How do you grip a surface that is part loop and part charged helix? That is the problem posed by this site on the Activator of Hsp90 ATPase homologue 1/2-like C-terminal domain-containing protein. One loop presents a run of small residues, with backbone available for hydrogen bonds but little bulk to hold, while the helices carry several lysines and arginines.

The target's sequence is: MNQTVKPDTQGIVVEEIFPHAPEVIWKALTNGELIGRWLMAPTGFEAVVGNRFTFQTTPAGRWDGTIHCEVLEVAPNERLSYAWKGGHDSNVGYGAPLETVVTFSLSRAETGTRLRLVHSGFVLPANETAYRKMSEGWKKVVANLDRIAGEEASSKQLH

We start from this 82-residue minibinder: MKEPVTLNFIFADNPVEAIIEFDSETDKFLITVKFEDEGEKYEHEMRMTRKELIQWLRSLKNQPETKVDDEAFKEVMKRVEQ

All structures and binding effects here are computed, not measured. Each mutant is made from the parent sequence, meaning the best design so far, and its changes are always to the binder.

If Q55I in the first helix and E65R in the following loop were made, would predicted binding suffer? Yes, severely. In the parent, Q55 rests against the target's A41 and E65 against its K133. The mutant has no reliable bound pose, so there are no new contacts to read. An arginine beside that lysine could be repelled, but the isoleucine may share the blame. Both changes are dropped.

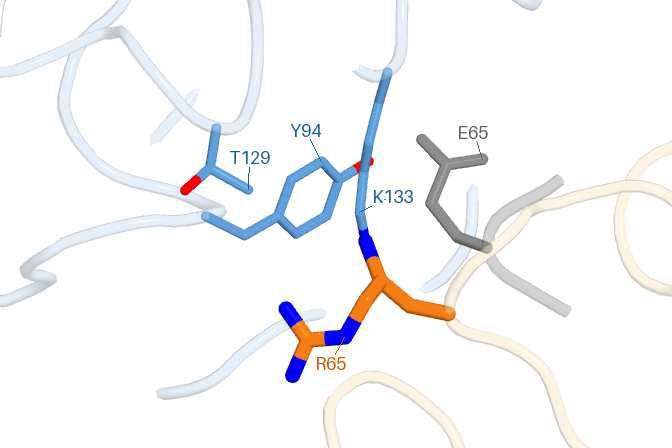
E65R beside target residues Y94, T129 and K133, with the old side chain gray, the new one orange and the target's residues blue. Only one of the repeated predictions is pictured each time, with dashes for its possible hydrogen bonds; the text follows the consensus of the predictions, so the two can differ.

Is the mutant with F35H, K61L and A72D predicted to improve on the parent sequence? Yes, by a wide margin. On the third strand, F35 lies against the target's P59, A60 and G61. Histidine keeps the A60 contact and hydrogen bonds to the G61 backbone, which a phenyl ring cannot do. In the first helix, L61 bonds through its backbone to the target's K140, where K61 had no lasting contact. Position 72, in the second helix, stays off the interface.

Elsewhere, the binder's M46 picks up the target's P59, and its N62 hydrogen bonds to the target's N144 and L39 backbone. The added bonds plausibly explain the gain, though no single change can claim it. All three carry forward.

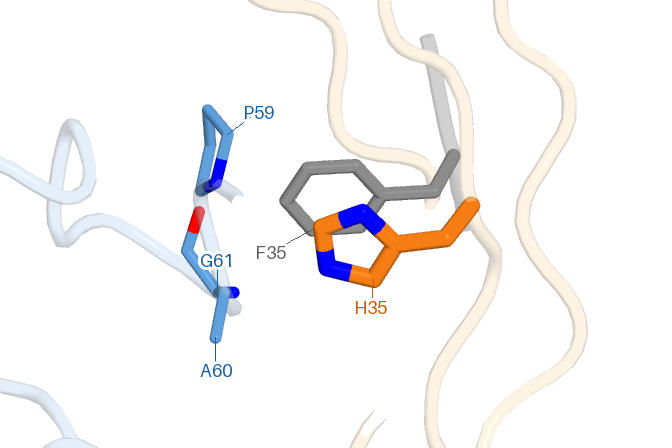
F35H with the target's P59, A60 and G61.

Is predicted binding better, worse or the same with F11V and E65K? Much worse. On the first strand, F11 spans the target's T58 and Y94, whereas valine reaches only Y94. Lysine at 65 trades contact with the target's K133 for a spot near its R132, another positive charge. Lost packing and repulsion probably both count.

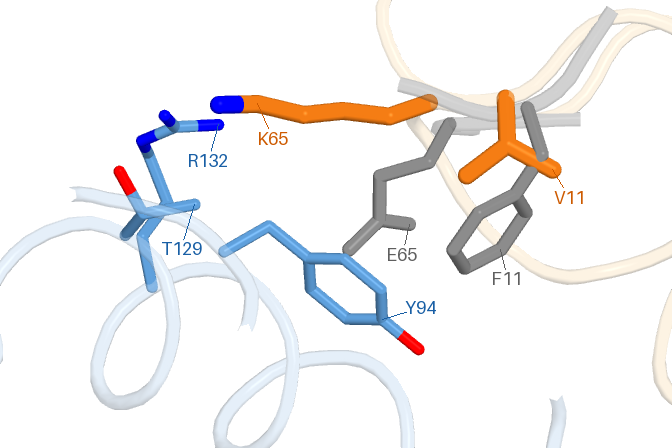
E65K and F11V near the target's Y94, T129 and R132, with the old binder laid onto the new pose.

Would modelled binding suffer with F11M and Y42R? Yes, badly. Methionine keeps the contacts of F11 and adds the target's A60. On the fourth strand, arginine lies against the target's G61 and R62 just as Y42 does, but brings a like charge to R62. That repulsion is a reasonable suspect, although two aromatic rings disappear at the same time.

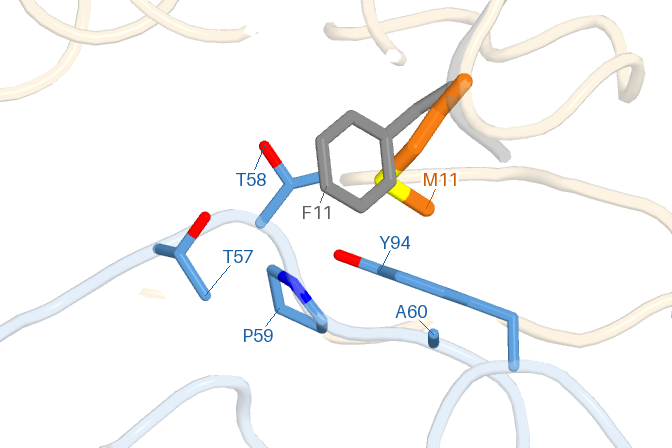
F11M among the target's T57, T58, P59, A60 and Y94.

Are F9L, K51R and E65I together predicted to be an improvement? No, the result is roughly equal. Leucine loses the contact that F9, on the first strand, makes with the target's T58. Meanwhile R51, in the first helix, forms a salt bridge to the target's E33 that the parent lacks, and I65 touches the target's Y94 as well as K133. The gains may offset the loss, and the parent sequence stays.

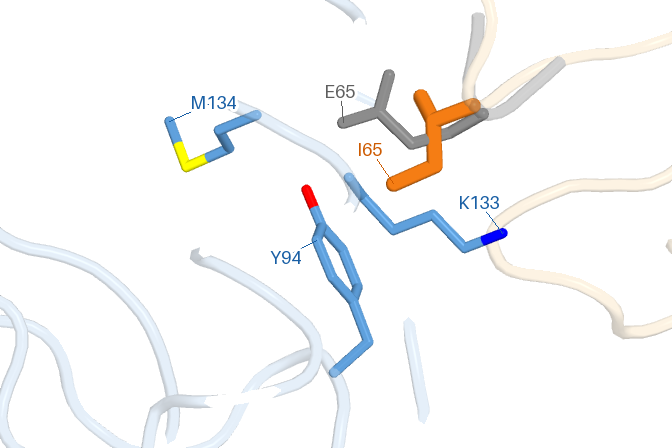
E65I beside the target's Y94, K133 and M134.

Does F9L paired with E65D come out better, worse or the same in the predictions? Worse. Leucine again lets go of the target's T58, while aspartate stays against its K133 and adds a hydrogen bond to its Y94. That bond apparently compensates less well than R51 and I65 do in the previous mutant.

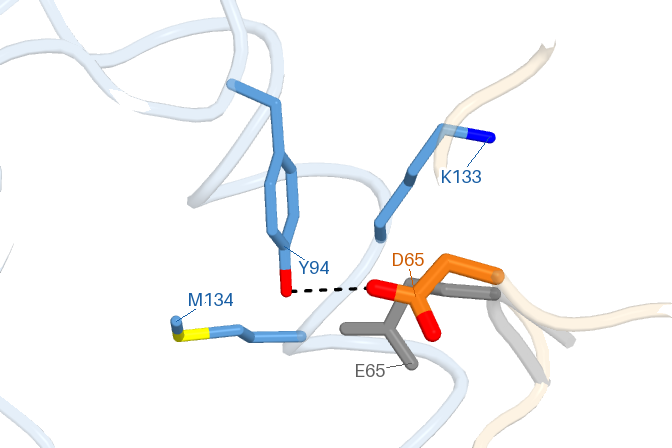
E65D with the target's Y94, K133 and M134.

If H44I and L60I were made, would binding be expected to suffer? Yes, greatly. H44, on the fourth strand, sits against the target's P59 and R62 and hydrogen bonds to its G61 backbone. Isoleucine has no polar group for that bond and keeps only P59. In the first helix, L60I gives up just a glancing touch on the target's T58, so the histidine looks like the larger loss.

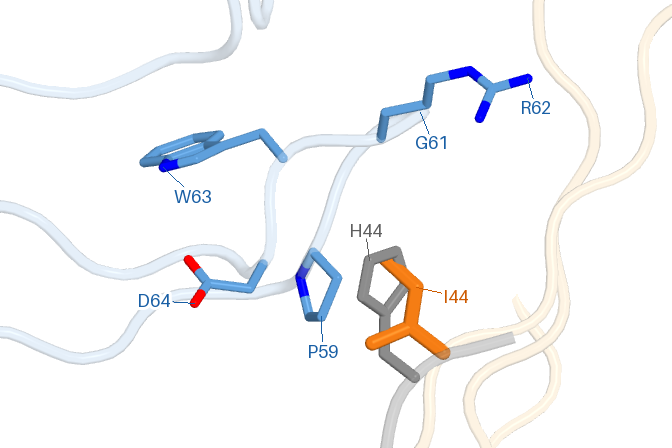
H44I facing the target's P59, G61, R62, W63 and D64.

Is the combination of A12F, L60Y and Q63K predicted to beat the parent sequence? No, it is a long step backward. Phenylalanine at loop position 12 adds the target's K133 to alanine's contact with Y94, and Y60 gains a hydrogen bond to the target's T58. But lysine at loop position 63 loses glutamine's hydrogen bond to the target's T57, and the binder's W56 and S59 part from the target's T58 and M40, respectively. The new contacts may come at the expense of more useful ones.

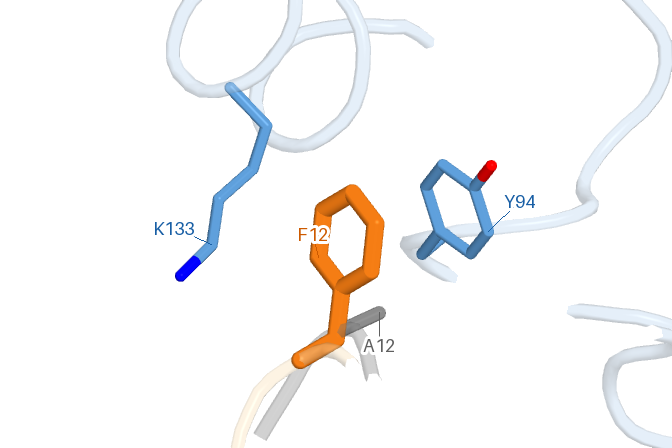
A12F next to the target's Y94 and K133.

With F9Q, K51P and N62T, is computed binding better, worse or the same? Far worse, and no trustworthy pose emerges. The changes remove the ring resting on the target's T58, put proline into the binder's first helix, and replace the asparagine that bonds to the target's L39 and N144. Any of these could be responsible.

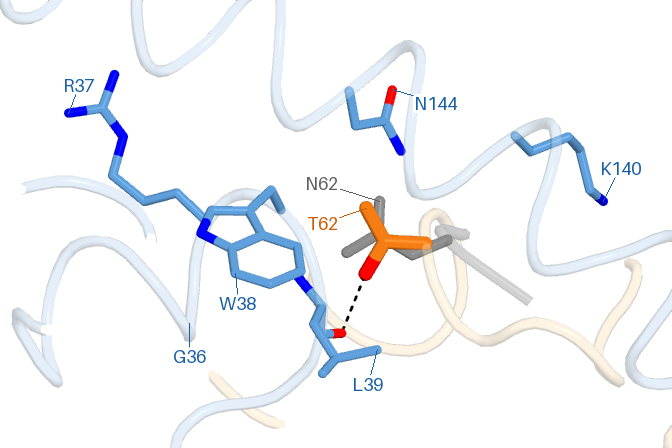
N62T with the target's G36, R37, W38, L39, K140 and N144.

Would Q55M alone hurt predicted binding? Yes, it would. Methionine retains glutamine's contact with the target's A41 and adds its G36, so the contacts do not explain the decline. Perhaps a neutral, polar amide suits this helix position better than a greasy chain.

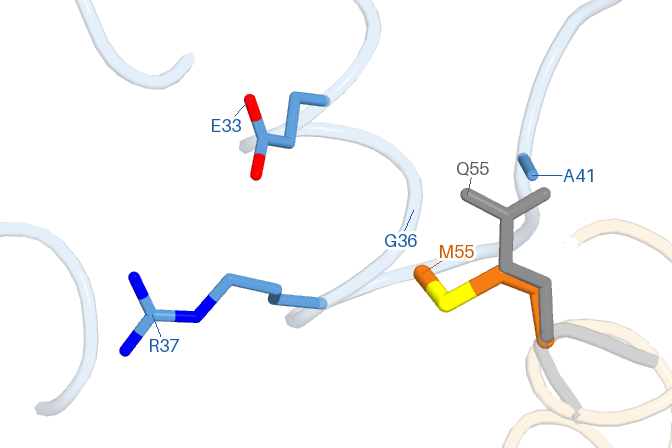
Q55M near the target's E33, G36, R37 and A41.

Do F9Y, H44V and Q63R add up to a predicted improvement? No, they are a major setback. Tyrosine stays on the target's T58 and adds a hydrogen bond there. Valine, however, keeps only the target's P59, and arginine swaps the bond to the target's T57 for contact with its M40. Once more, losing the hydrogen bonds of H44 and Q63 accompanies a poor result, suggesting that this target loop needs polar partners.

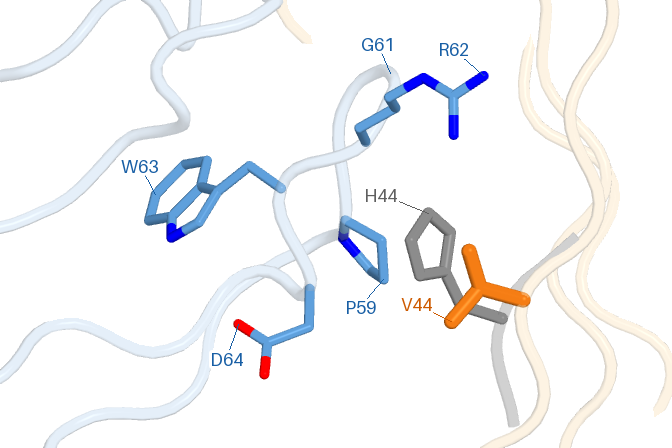
H44V facing the target's P59, G61, R62, W63 and D64.

Is F11I by itself predicted to bind better, worse or the same? Worse. Isoleucine still touches the target's T58 and Y94, but the binder's H44 loses the target's R62, and its W56 loses the target's Q56 while gaining a hydrogen bond to T58. The flat ring may seat the binder in a way that aliphatic side chains cannot, which also fits the valine and methionine mutants.

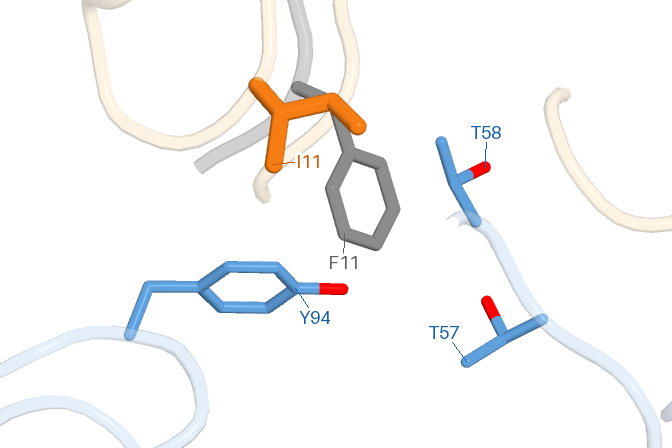
F11I beside the target's T57, T58 and Y94.

If S59G and P64G were made, would modelled binding suffer? No, it would actually improve. S59, in the first helix, rests on the target's M40, and P64, in the next loop, on its E136 and G137. The glycines only graze the target, at L39 and at G137 and K140, respectively.

Other binder residues gain contacts: V16 meets the target's T58, N62 settles against its L39, and W56 exchanges packing on T58 for a hydrogen bond to the T57 backbone. The binder's E65 does leave the target's K133. Smaller, more flexible residues may let their neighbors fit better, and both changes join the parent sequence.

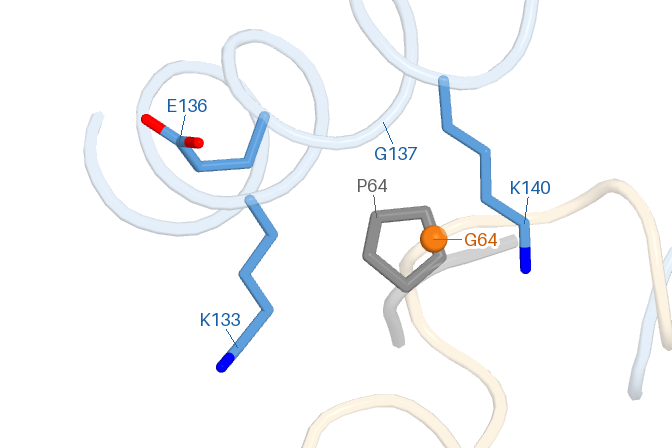
P64G with the target's K133, E136, G137 and K140.

Is the mutant carrying A12Q, W56M and E65Q expected to outdo this new parent? No, it falls far behind. Q12 keeps alanine's contacts with the target's Y94 and K133. In the first helix, methionine still touches the target's Q56 but cannot donate tryptophan's hydrogen bond to the T57 backbone. Q65 shifts to the target's K133, giving up the bond E65 now makes to Y94. Those missing bonds are a likely cause.

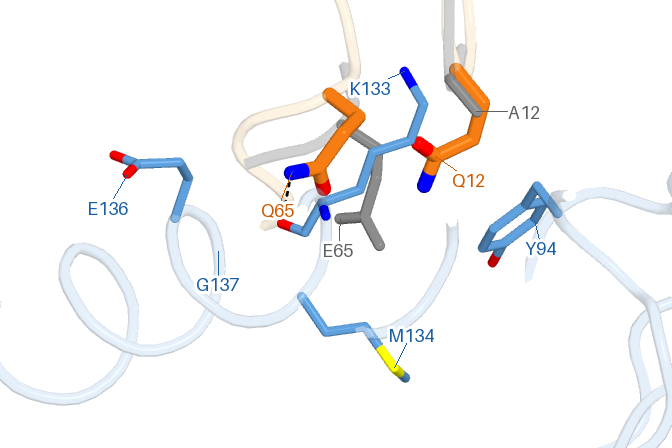
E65Q and A12Q near the target's Y94, K133, M134, E136 and G137.

Do V16W, K51H and Q55R make predicted binding better, worse or the same? Much worse, with no dependable placement of the binder. In the parent, V16 on the second strand touches the target's T58, Q55 touches its A41, and K51 has no stable partner. Tryptophan might crowd the target loop, but without a pose that is a guess.

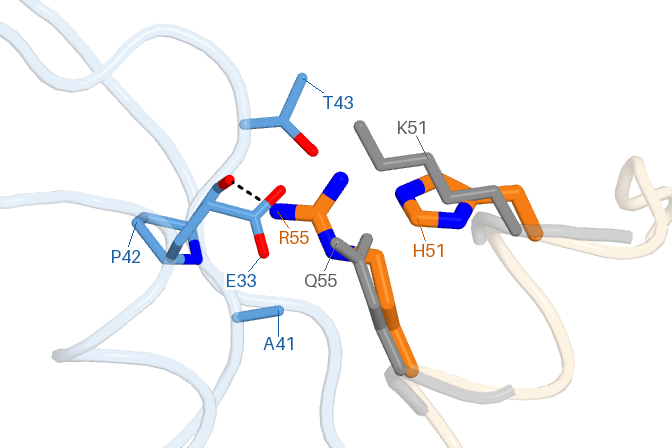
Q55R and K51H with the target's E33, A41, P42 and T43.

Would computed binding suffer from D27N? No, it would hold about steady. Neither aspartate nor asparagine at this third-strand position keeps in contact with the target, so the charge probably matters little. The parent sequence retains D27.

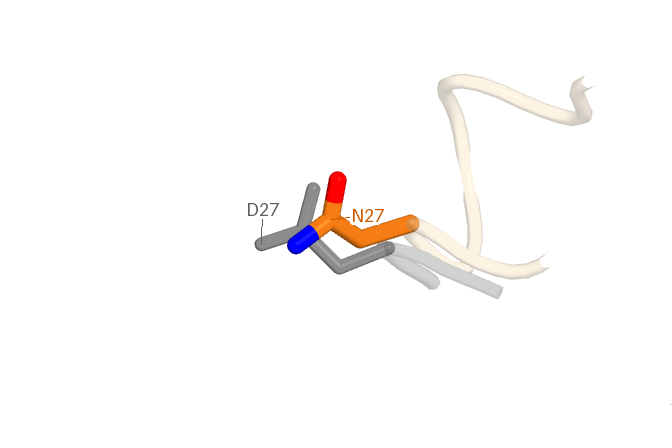
D27N, with no target residue close enough to be drawn.

Are F9E, M46Q and Q55E predicted to improve matters? No, they are a large step backward. Glutamate at 9 abandons the target's T58. M46, on the fourth strand, lies against the target's Q56 and P59, whereas glutamine only brushes its Q56 and D64. E55 keeps the target's A41. The binder's Q63 and E65 also lose their hydrogen bonds, hinting that nonpolar packing holds the polar contacts in place.

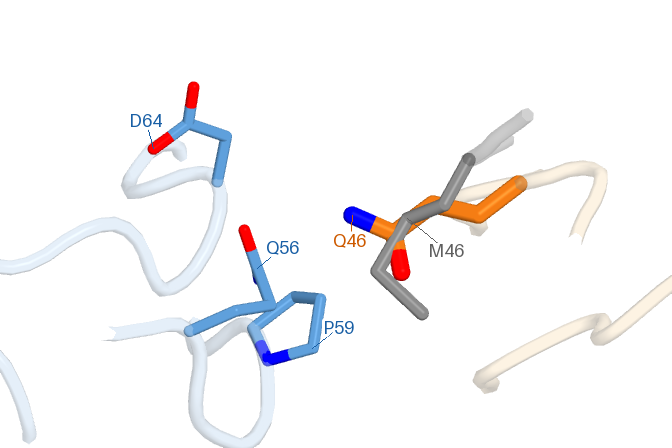
M46Q beside the target's Q56, P59 and D64.

Is K67E better, worse or the same for predicted binding? Better. Lysine at this loop position has no lasting contact, and glutamate only skims the target's K133. However, the binder's D13 gains a salt bridge to the target's R132, and its W56 and E65 regain the target's T58 and K133, while V16 and N62 lose the target's T58 and W38. Reversing the charge probably makes this region more welcome beside a positive helix. The change is kept.

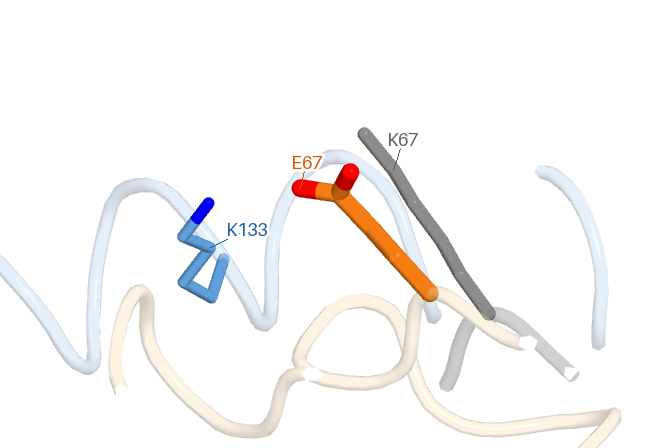
K67E near the target's K133.

The best design overall combines F35H, S59G, K61L, P64G, K67E and A72D. It is predicted to bind far better than the starting design, with a confidently modelled interface.

Its sequence is: MKEPVTLNFIFADNPVEAIIEFDSETDKFLITVKHEDEGEKYEHEMRMTRKELIQWLRGLLNQGETEVDDEDFKEVMKRVEQ

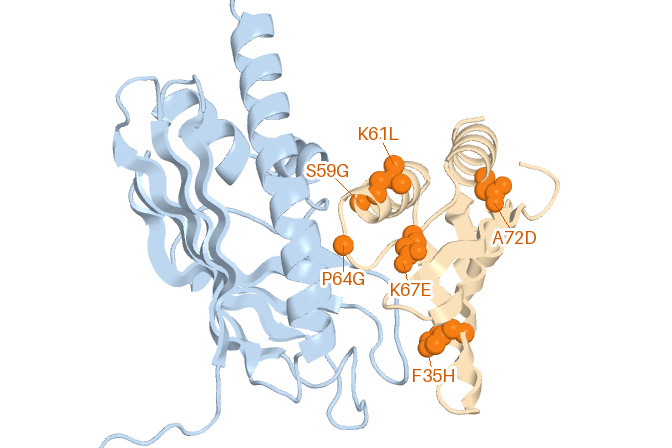
The final complex, with the target pale blue, the binder pale orange and side chains that differ from the start shown as orange spheres.

So what does this target want? Along its loop from Q56 to G61, the predictions favor packing combined with hydrogen bonds. The binder's H35 and H44 bond to the target's G61 backbone, and its W56 and Q63 bond to T57. Around them, phenylalanines at binder positions 9 and 11 and methionine at 46 cover the target's T58, P59 and Y94, with the clearest evidence for the ring at 11.

Elsewhere on the binder, the predictions favor glutamine at 55, asparagine at 62 to reach the target's L39 and N144, and glycines at 59 and 64 as a pair. Acidic side chains at 13, 65 and 67 suit the region facing the target's R132 and K133.

They disfavor aliphatic replacements for the binder's F11 or H44, polar replacements for its F9 and M46, and positive charges beside the target's R62 or R132. Most of those warnings come from combined changes, so they are tendencies, but they point the same way: avoid giving up an established hydrogen bond or aromatic contact just to touch more of the target.